Reading a nanobody interface, one mutant at a time

A methionine at the very tip of the target's chain offers a flexible, greasy side chain to any binder that reaches it. The target is the F subunit of a bacterial vacuolar H+-transporting two-sector ATPase, and the binder is a 118-residue nanobody. All structures and binding effects described here are computed, and none is measured.

Target sequence: MKIRVVGDIITVRGIGFAGVDGAVAETADEARAAIRRFLAEPGVGLVLVAQSLAAQLGEEFDEYKIRKEMPLVLNIPDRTGAGGDNIENLVQKTLGIRV

Starting nanobody: QVQLVESGGGLVRPGGSLRLSCAASGSPSIILMMGWYRQAPGKQRELVARINVRFRPDYADSVKGRFTISRDNAKNAVYLQMNSLKPEDTAVYYCNADALSGRFYDYWGQGTQVTVSS

Co-folded model of the target and the binder:
Amino acid sequence: MKIRVVGDIITVRGIGFAGVDGAVAETADEARAAIRRFLAEPGVGLVLVAQSLAAQLGEEFDEYKIRKEMPLVLNIPDRTGAGGDNIENLVQKTLGIRV
Amino acid sequence: QVQLVESGGGLVRPGGSLRLSCAASGSPSIILMMGWYRQAPGKQRELVARINVRFRPDYADSVKGRFTISRDNAKNAVYLQMNSLKPEDTAVYYCNADALSGRFYDYWGQGTQVTVSS
Repeated sequence: MKIRVVGDIITVRGIGFAGVDGAVAETADEARAAIRRFLAEPGVGLVLVAQSLAAQLGEEFDEYKIRKEMPLVLNIPDRTGAGGDNIENLVQKTLGIRV
Repeated sequence: QVQLVESGGGLVRPGGSLRLSCAASGSPSIILMMGWYRQAPGKQRELVARINVRFRPDYADSVKGRFTISRDNAKNAVYLQMNSLKPEDTAVYYCNADALSGRFYDYWGQGTQVTVSS
């Protein structure tokens, strides 16, 4: 399965060094278009969306987050990767999985 | 590294039931998808059932209504309840997991034999 990220250029490039492809979006409309494209892409398991874009999408993003079908859609902090955070830890927290 | 250990296979008469279990162990990983594949002699491995981390199942048409998949996220375990077994269900059943650790890794168990015979 593939991981896709939607965020600003800093977020996309930061996660790109971890081998995760993405789409740069600065507006809700751009983010929506990128999310819809990745939801239709074969083999995508996870779509990560920067928090500032998730906030602009509002209730529409809440509906993405409750998806039970693959790909799952999760929010991540803006500029993830630049702060050194581990993607696995962020996904674990967002899914509510505690070990 | 994730290690998958299957159990619960065996010999059963047509119409019988078996419950397969698989537990994942090793380094902490997020297992987004777990499931079961099967391979009969001379055939390709085929999906039987899979279930994602949010409990959405997906079944092969040949097992719908007879097999039920479930998972326990706290234990990283997946279960396959197989009811109304038929001779055509005879195969080696393999546990599978897609785990996230930097990227997705695909893990397979060693397989457990299920034989449905009179």

Residues are numbered sequentially along each chain, not by an antibody scheme, and every edit is in the binder. In the starting model, the binder's CDR1 loop meets a target helix carrying Glu88, Val91 and Gln92. CDR2 lies along target residues Lys65 to Leu72, and CDR3 reaches both the helix and target Met1 to Ile3. Each mutant is compared with the current lead, initially this design.

1. Does changing Arg56 to Gln, Leu100 to Lys and Phe104 to Tyr leave binding intact? Prediction: No, it impairs binding. In the lead, Arg56 in CDR2 forms a salt bridge with target Glu69, which neutral glutamine cannot reproduce. In CDR3, Leu100 rests on target Ile3 and Val91, and Phe104 covers target Met1 to Ile3. These largely nonpolar sites now receive a charge and a hydroxyl. The mutant has no reliable pose, so any of the three edits could be responsible.

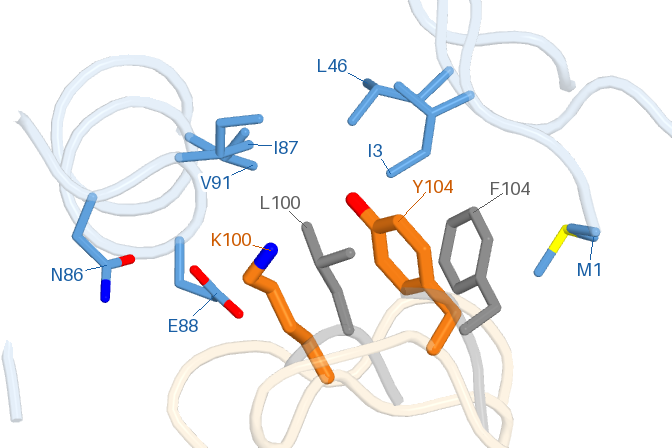
Phe104 to Tyr and Leu100 to Lys, overlaid on the lead's pose near target Met1, Ile3 and Val91, with old side chains gray, new ones orange and target residues blue. Only one of the repeated predictions is pictured each time, with dashes for its possible hydrogen bonds; the text goes by what most predictions agree on, which may be fewer bonds.

2. Do Ile30 to Thr and Leu100 to Glu make this binder stickier to the target? Prediction: No, less sticky. Ile30 in CDR1 lies against Glu88, Val91 and Gln92 of the target helix, and threonine offers less hydrocarbon there. Glutamate at 100 would bring a negative charge to a greasy patch near the target's own Glu88. Both costs are inferred, because the model cannot place this mutant with confidence.

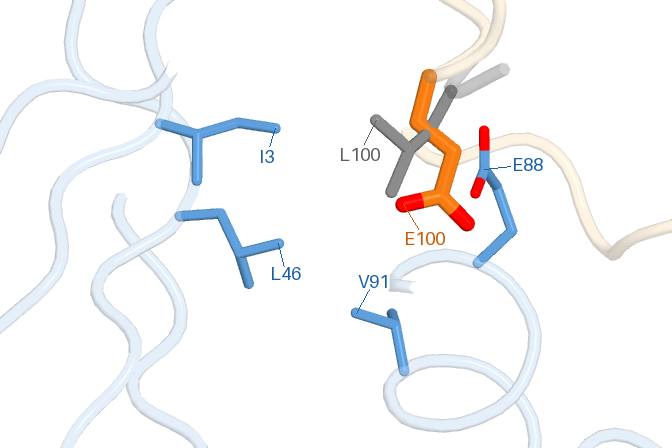
Leu100 to Glu, overlaid on the lead's pose beside target Ile3, Leu46, Glu88 and Val91.

3. Should the mutant with Leu32 to His and Leu100 to Met be considered a gain-of-binding variant? Prediction: No, it loses binding. Leu32 in CDR1 only grazes target Met1, Leu46, Met70 and Leu95, but all four are hydrophobic and may be poor company for a polar ring. Methionine keeps position 100 nonpolar while giving up leucine's branched shape. No dependable pose emerges to show which edit matters.

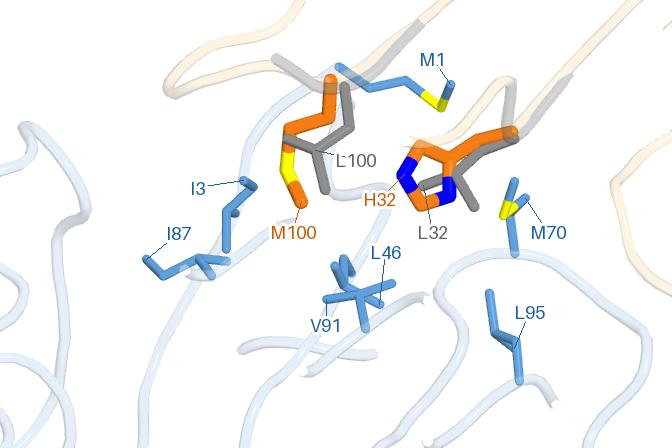
Leu100 to Met and Leu32 to His, overlaid on the lead's pose among target Met1, Ile3, Leu46, Met70 and Val91.

4. Would Asn52 to Ala with Phe104 to Tyr disrupt binding to the target? Prediction: Yes, binding is disrupted. Asn52 in CDR2 hydrogen-bonds to the backbone of target Lys68 and touches target Met70. Alanine's methyl group cannot make that bond. Tyrosine at 104 has now appeared in two weaker mutants, though never alone, and this complex is again too uncertain to read.

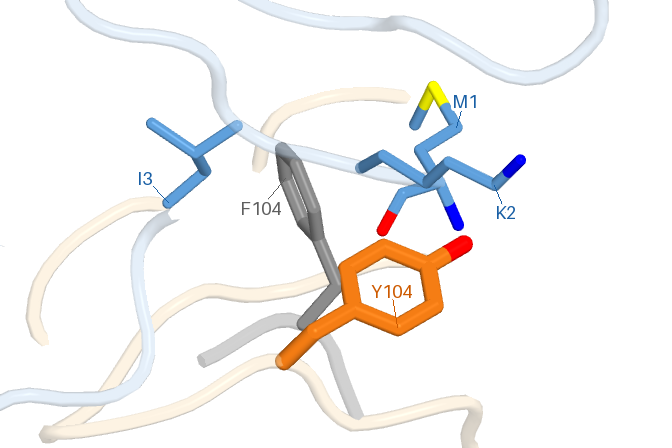
Phe104 to Tyr, overlaid on the lead's pose next to target Met1, Lys2 and Ile3.

5. If Asn52 to Ser, Arg54 to Asn and Leu100 to Gln were the only differences from the current lead, would binding remain the same? Prediction: No, it would decrease. Arg54 in CDR2 hydrogen-bonds to the backbone of target Lys65 and Arg67 and leans on target Lys68 and Leu72. Serine and asparagine can still make hydrogen bonds, but may be too short to reach the old partners. Glutamine also makes position 100 polar. The mutant's placement is unresolved.

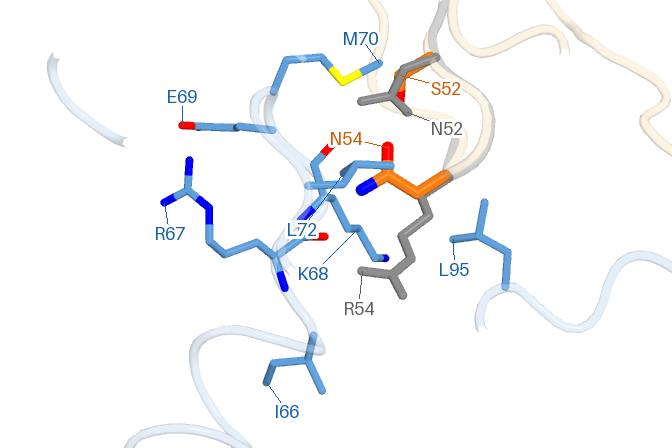
Arg54 to Asn and Asn52 to Ser, overlaid on the lead's pose along target Ile66 to Met70 and Leu72.

6. True or false: Arg54 to Val with Asp98 to Leu would boost the binder's affinity for the target. Prediction: False; affinity goes down. Valine has neither the reach nor the hydrogen-bond donors that Arg54 uses on the target backbone. Asp98 in CDR3 sits against target Met1, where leucine seems chemically reasonable. The loss of arginine could mask a benefit at 98, but no trustworthy pose is available to check.

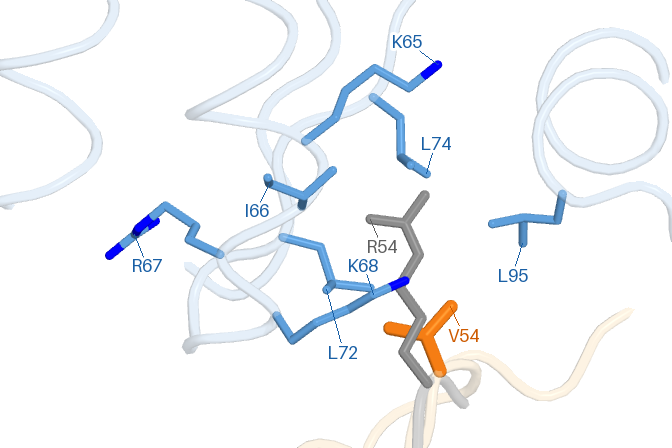
Arg54 to Val, with target Lys65, Arg67, Lys68 and Leu72.

7. Does changing Gly102 to Ser and Phe104 to Ile leave binding intact? Prediction: No, it impairs binding. Gly102 in CDR3 hydrogen-bonds through its backbone to target Glu88. Adding a side chain may crowd that approach or restrict the loop's shape. Isoleucine keeps 104 hydrophobic, but branches close to the backbone and may fit differently against target Met1 and Ile3. The mutant's own contacts remain uncertain.

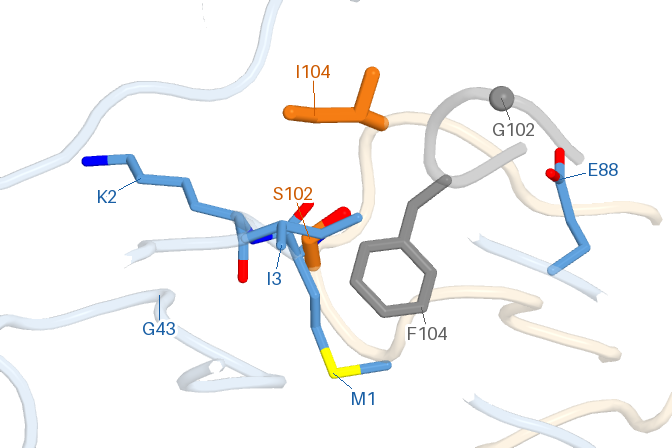
Phe104 to Ile and Gly102 to Ser, overlaid on the lead's pose near target Met1, Lys2, Ile3 and Glu88.

8. Do Leu100 to Ile and Ser101 to Asp make this binder stickier to the target? Prediction: No, less sticky. Ser101 in CDR3 just brushes target Glu88, so aspartate would plausibly bring two negative charges together. Isoleucine matches leucine's size but may sit differently on target Ile3 and Val91. The model settles on no clear arrangement, leaving both explanations open.

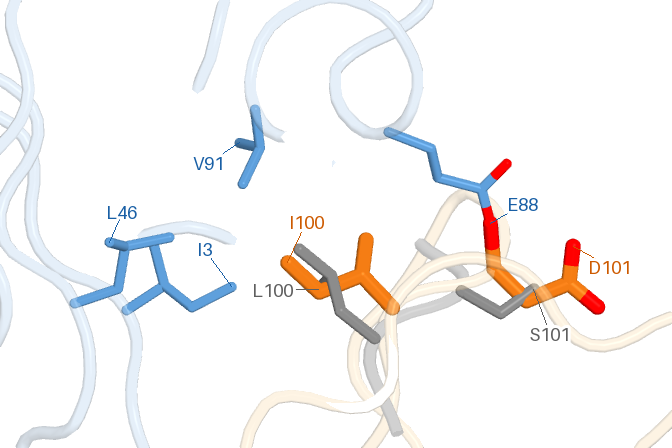
Leu100 to Ile and Ser101 to Asp, with target Ile3, Leu46, Glu88 and Val91.

9. Should the mutant with Pro28 to Gly and Asp98 to Ile be considered a gain-of-binding variant? Prediction: Yes, it gains binding. Where Asp98 touched only target Met1, Ile98 lies against both Met1 and Met70, replacing a charge with hydrocarbon that suits methionines. Position 28 in CDR1 has no steady target contact before or after, so any effect of glycine is probably through loop flexibility. The two contributions cannot be separated.

Elsewhere, binder Asn52 shifts its hydrogen bond from the backbone of target Lys68 to that of Arg67, and trades target Met70 for Leu72. Binder Leu32 picks up target Met70, while binder Val53 loses target Ile97. This mutant becomes the current lead, carrying both edits forward.

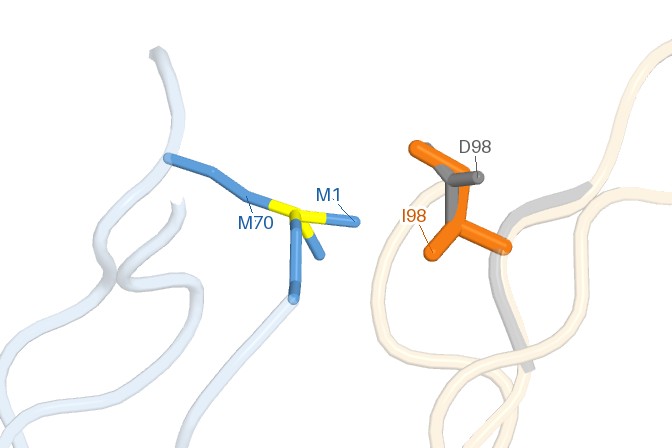
Asp98 to Ile beside target Met1 and Met70, with the old binder overlaid on the new pose.

10. Would Ile30 to Gln with Arg56 to Asp disrupt binding to the target? Prediction: Yes, binding is severely disrupted. In the new lead, Ile30 reaches target Ile97 and Val99 as well as Glu88, Val91 and Gln92, a largely nonpolar nook that may suit an amide poorly. Arg56 now lies along target Ile66 and Lys68. Aspartate reverses its charge and removes most of its length. No credible pose distinguishes the two effects.

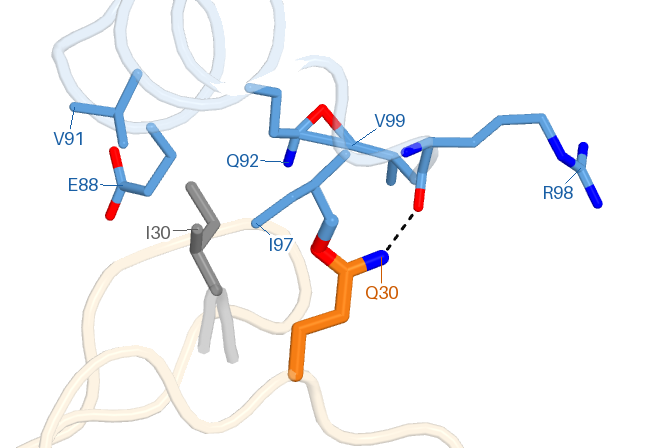
Ile30 to Gln, with target Glu88, Val91, Gln92, Ile97 and Val99.

11. If Ile30 to Asn and Arg56 to Ser were the only differences from the current lead, would binding remain the same? Prediction: No, it would decrease. The drop is less severe than in the previous mutant, although this one also lacks a firm pose. Position 30 again turns polar, and serine is probably too short to cover target Ile66 and Lys68. Since both replacements differ between the two mutants, the milder loss cannot be assigned to either.

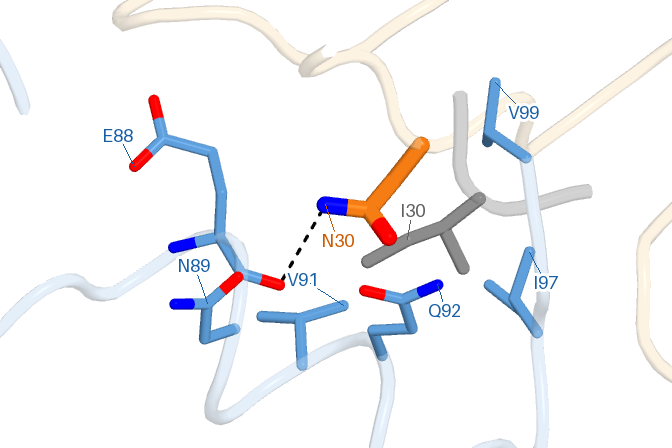
Ile30 to Asn, with target Glu88, Asn89, Val91, Gln92 and Ile97.

12. True or false: Arg50 to Ala, Asn52 to Leu and Asp58 to Gly would boost the binder's affinity for the target. Prediction: False; affinity falls sharply. All three edits lie in CDR2. Leucine cannot keep Asn52's hydrogen bond to the backbone of target Arg67. Alanine removes a positive charge that skims target Glu69, and glycine removes the side chain resting on target Lys68. Stripping these polar groups plausibly unseats the loop, though the model gives no secure placement.

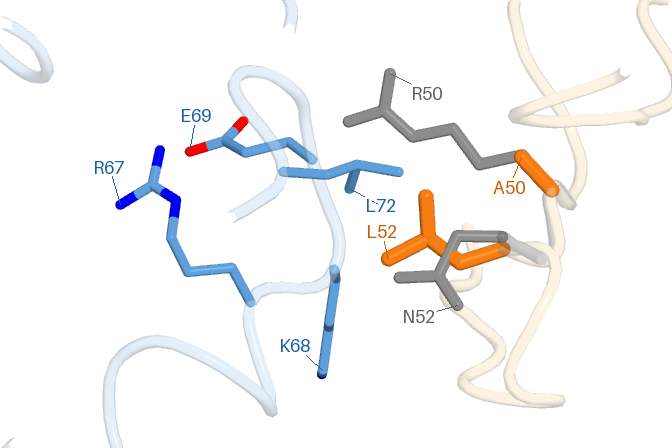
Asn52 to Leu and Arg50 to Ala, overlaid on the lead's pose near target Arg67, Lys68, Glu69 and Leu72.

13. Does changing Pro57 to Ala and Phe104 to Leu leave binding intact? Prediction: Yes, and it improves it greatly. Leu104 keeps the ring's contacts with target Met1, Ile3 and Gly45 but gives up Lys2 and Leu46. Binder Leu32 moves from target Met70 to Leu46, and binder Leu100 gains contact with target Glu88 and Val91. The smaller side chain may let its neighbors settle more closely, although size alone cannot be enough, given the weaker mutant containing Ile104. Ala57 in CDR2, like the proline, hardly reaches target Lys68, but could contribute by freeing the backbone. Both edits pass into the current lead.

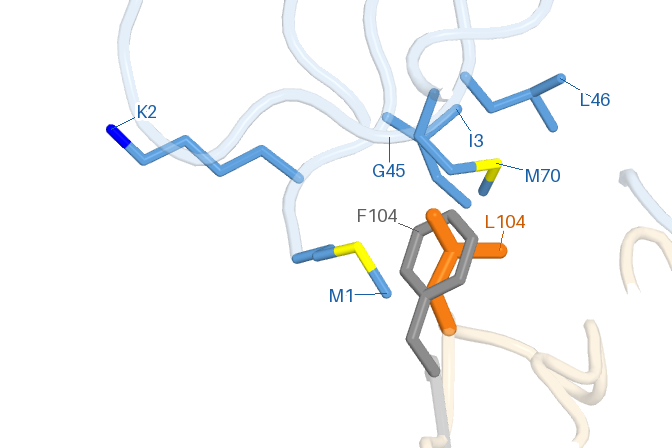
Phe104 to Leu, with target Met1, Lys2, Ile3, Gly45 and Leu46.

14. Do Gly28 to Leu and Ile30 to Val make this binder stickier to the target? Prediction: No, far less sticky. Gly28 only skirts target Glu88 and Val99, whereas Leu28 rests on Val99. Meanwhile, Val30 retains just target Gln92, losing Glu88, Val91, Ile97 and Val99. The bulky leucine may displace CDR1, or valine may be too short for this arrangement. A new hydrophobic contact evidently does not guarantee a better prediction.

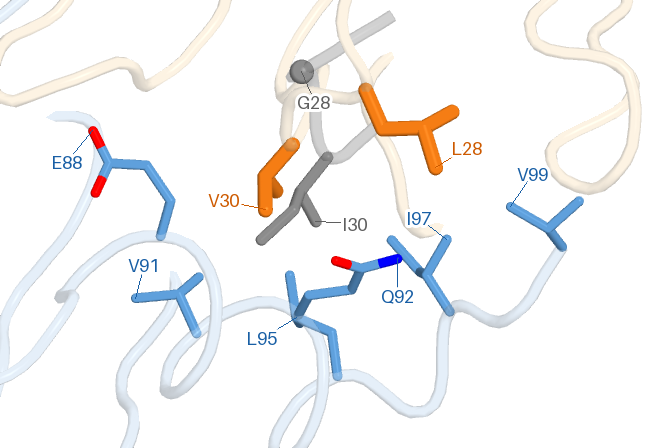
Ile30 to Val and Gly28 to Leu, with target Glu88, Val91, Gln92, Ile97 and Val99.

15. Should the mutant with Ile30 to Ser and Ser101 to Asn be considered a gain-of-binding variant? Prediction: No, it loses binding heavily. Serine removes most of the hydrocarbon that Ile30 presents to the target's helix and tail. Asparagine at 101 alters only a glancing contact with target Glu88. Position 30 is therefore the likelier cause, as with the other polar replacements there, but the pose is too doubtful to confirm it.

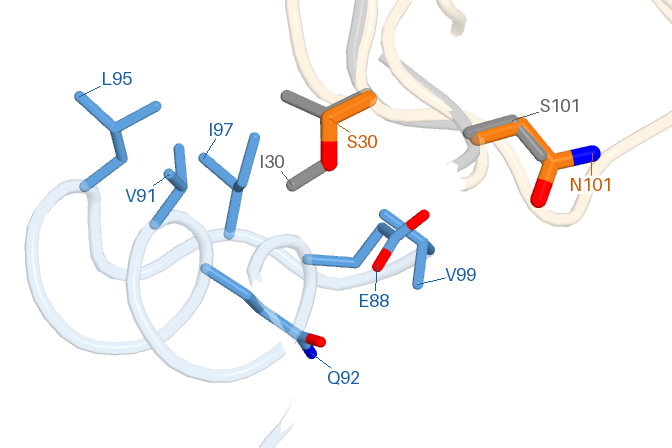
Ile30 to Ser and Ser101 to Asn, overlaid on the lead's pose near target Glu88, Val91, Gln92 and Ile97.

16. Would Ile30 to Val, Asp58 to Asn and Ser101 to Lys disrupt binding to the target? Prediction: No, it enhances binding. Asp58 rested on target Lys68, while neutral Asn58 hydrogen-bonds to target Glu69, a partner that aspartate would tend to repel. Lys101 lies against target Glu88, where its positive charge should be welcome, although no salt bridge is seen. Binder Asn52 also regains its bond to the backbone of target Lys68.

Val30 keeps only target Glu88 and Gln92. Its presence here suggests that Leu28 was the main problem in mutant 14, unless the other two edits are offsetting a cost of valine. All three edits are kept.

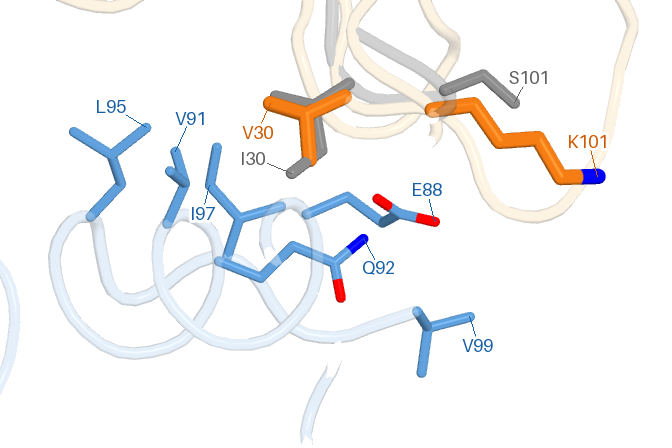
Ile30 to Val and Ser101 to Lys, with target Glu88, Val91, Gln92 and Leu95.

Mutant 16 is the best design overall, with a confidently modelled interface and far better predicted binding than the start. It combines Pro28 to Gly, Ile30 to Val, Pro57 to Ala, Asp58 to Asn, Asp98 to Ile, Ser101 to Lys and Phe104 to Leu.

Final nanobody: QVQLVESGGGLVRPGGSLRLSCAASGSGSVILMMGWYRQAPGKQRELVARINVRFRANYADSVKGRFTISRDNAKNAVYLQMNSLKPEDTAVYYCNAIALKGRLYDYWGQGTQVTVSS

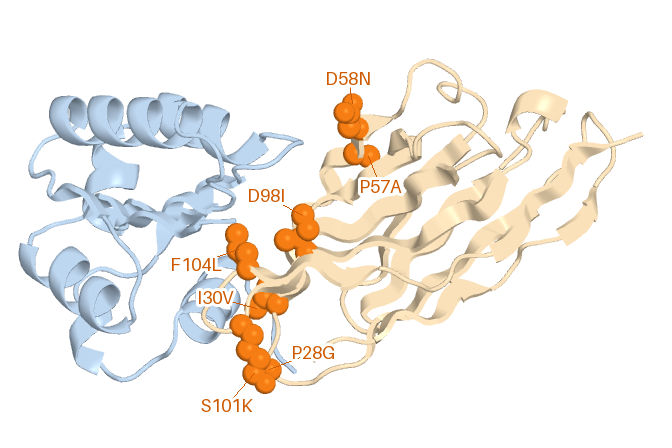
The whole final complex, with the target pale blue, the binder pale orange and side chains that differ from the start as orange spheres.

What does this target want from a binder? No edit was tested alone, so the answer rests on combinations. The predictions favor an aliphatic center: binder Ile98 against target Met1 and Met70, Leu104 against Met1 and Ile3, Leu32 against Leu46, and Leu100 against Leu46, Ile87 and Val91. Binder Met33 and Val53 add cover on target Met70 and Leu95, respectively. Position 30 does best with a branched nonpolar side chain, valine or isoleucine, facing the target helix.

Around that center, they favor Asn52 and Arg54 for hydrogen bonds to the target backbone, at Arg67, Lys68 and Val73 in the final model, and a long Arg56 along target Ile66 and Lys68. Target Glu69 is met by a salt bridge from binder Arg50 and a hydrogen bond from Asn58. Target Glu88 is met by binder Lys101 and the backbone of Gly102.

The predictions argue against polar residues at binder positions 30 and 32, replacing Leu100, acids near target Glu88, losing the side chains of Asn52, Arg54 or Arg56, and probably bulk at 28.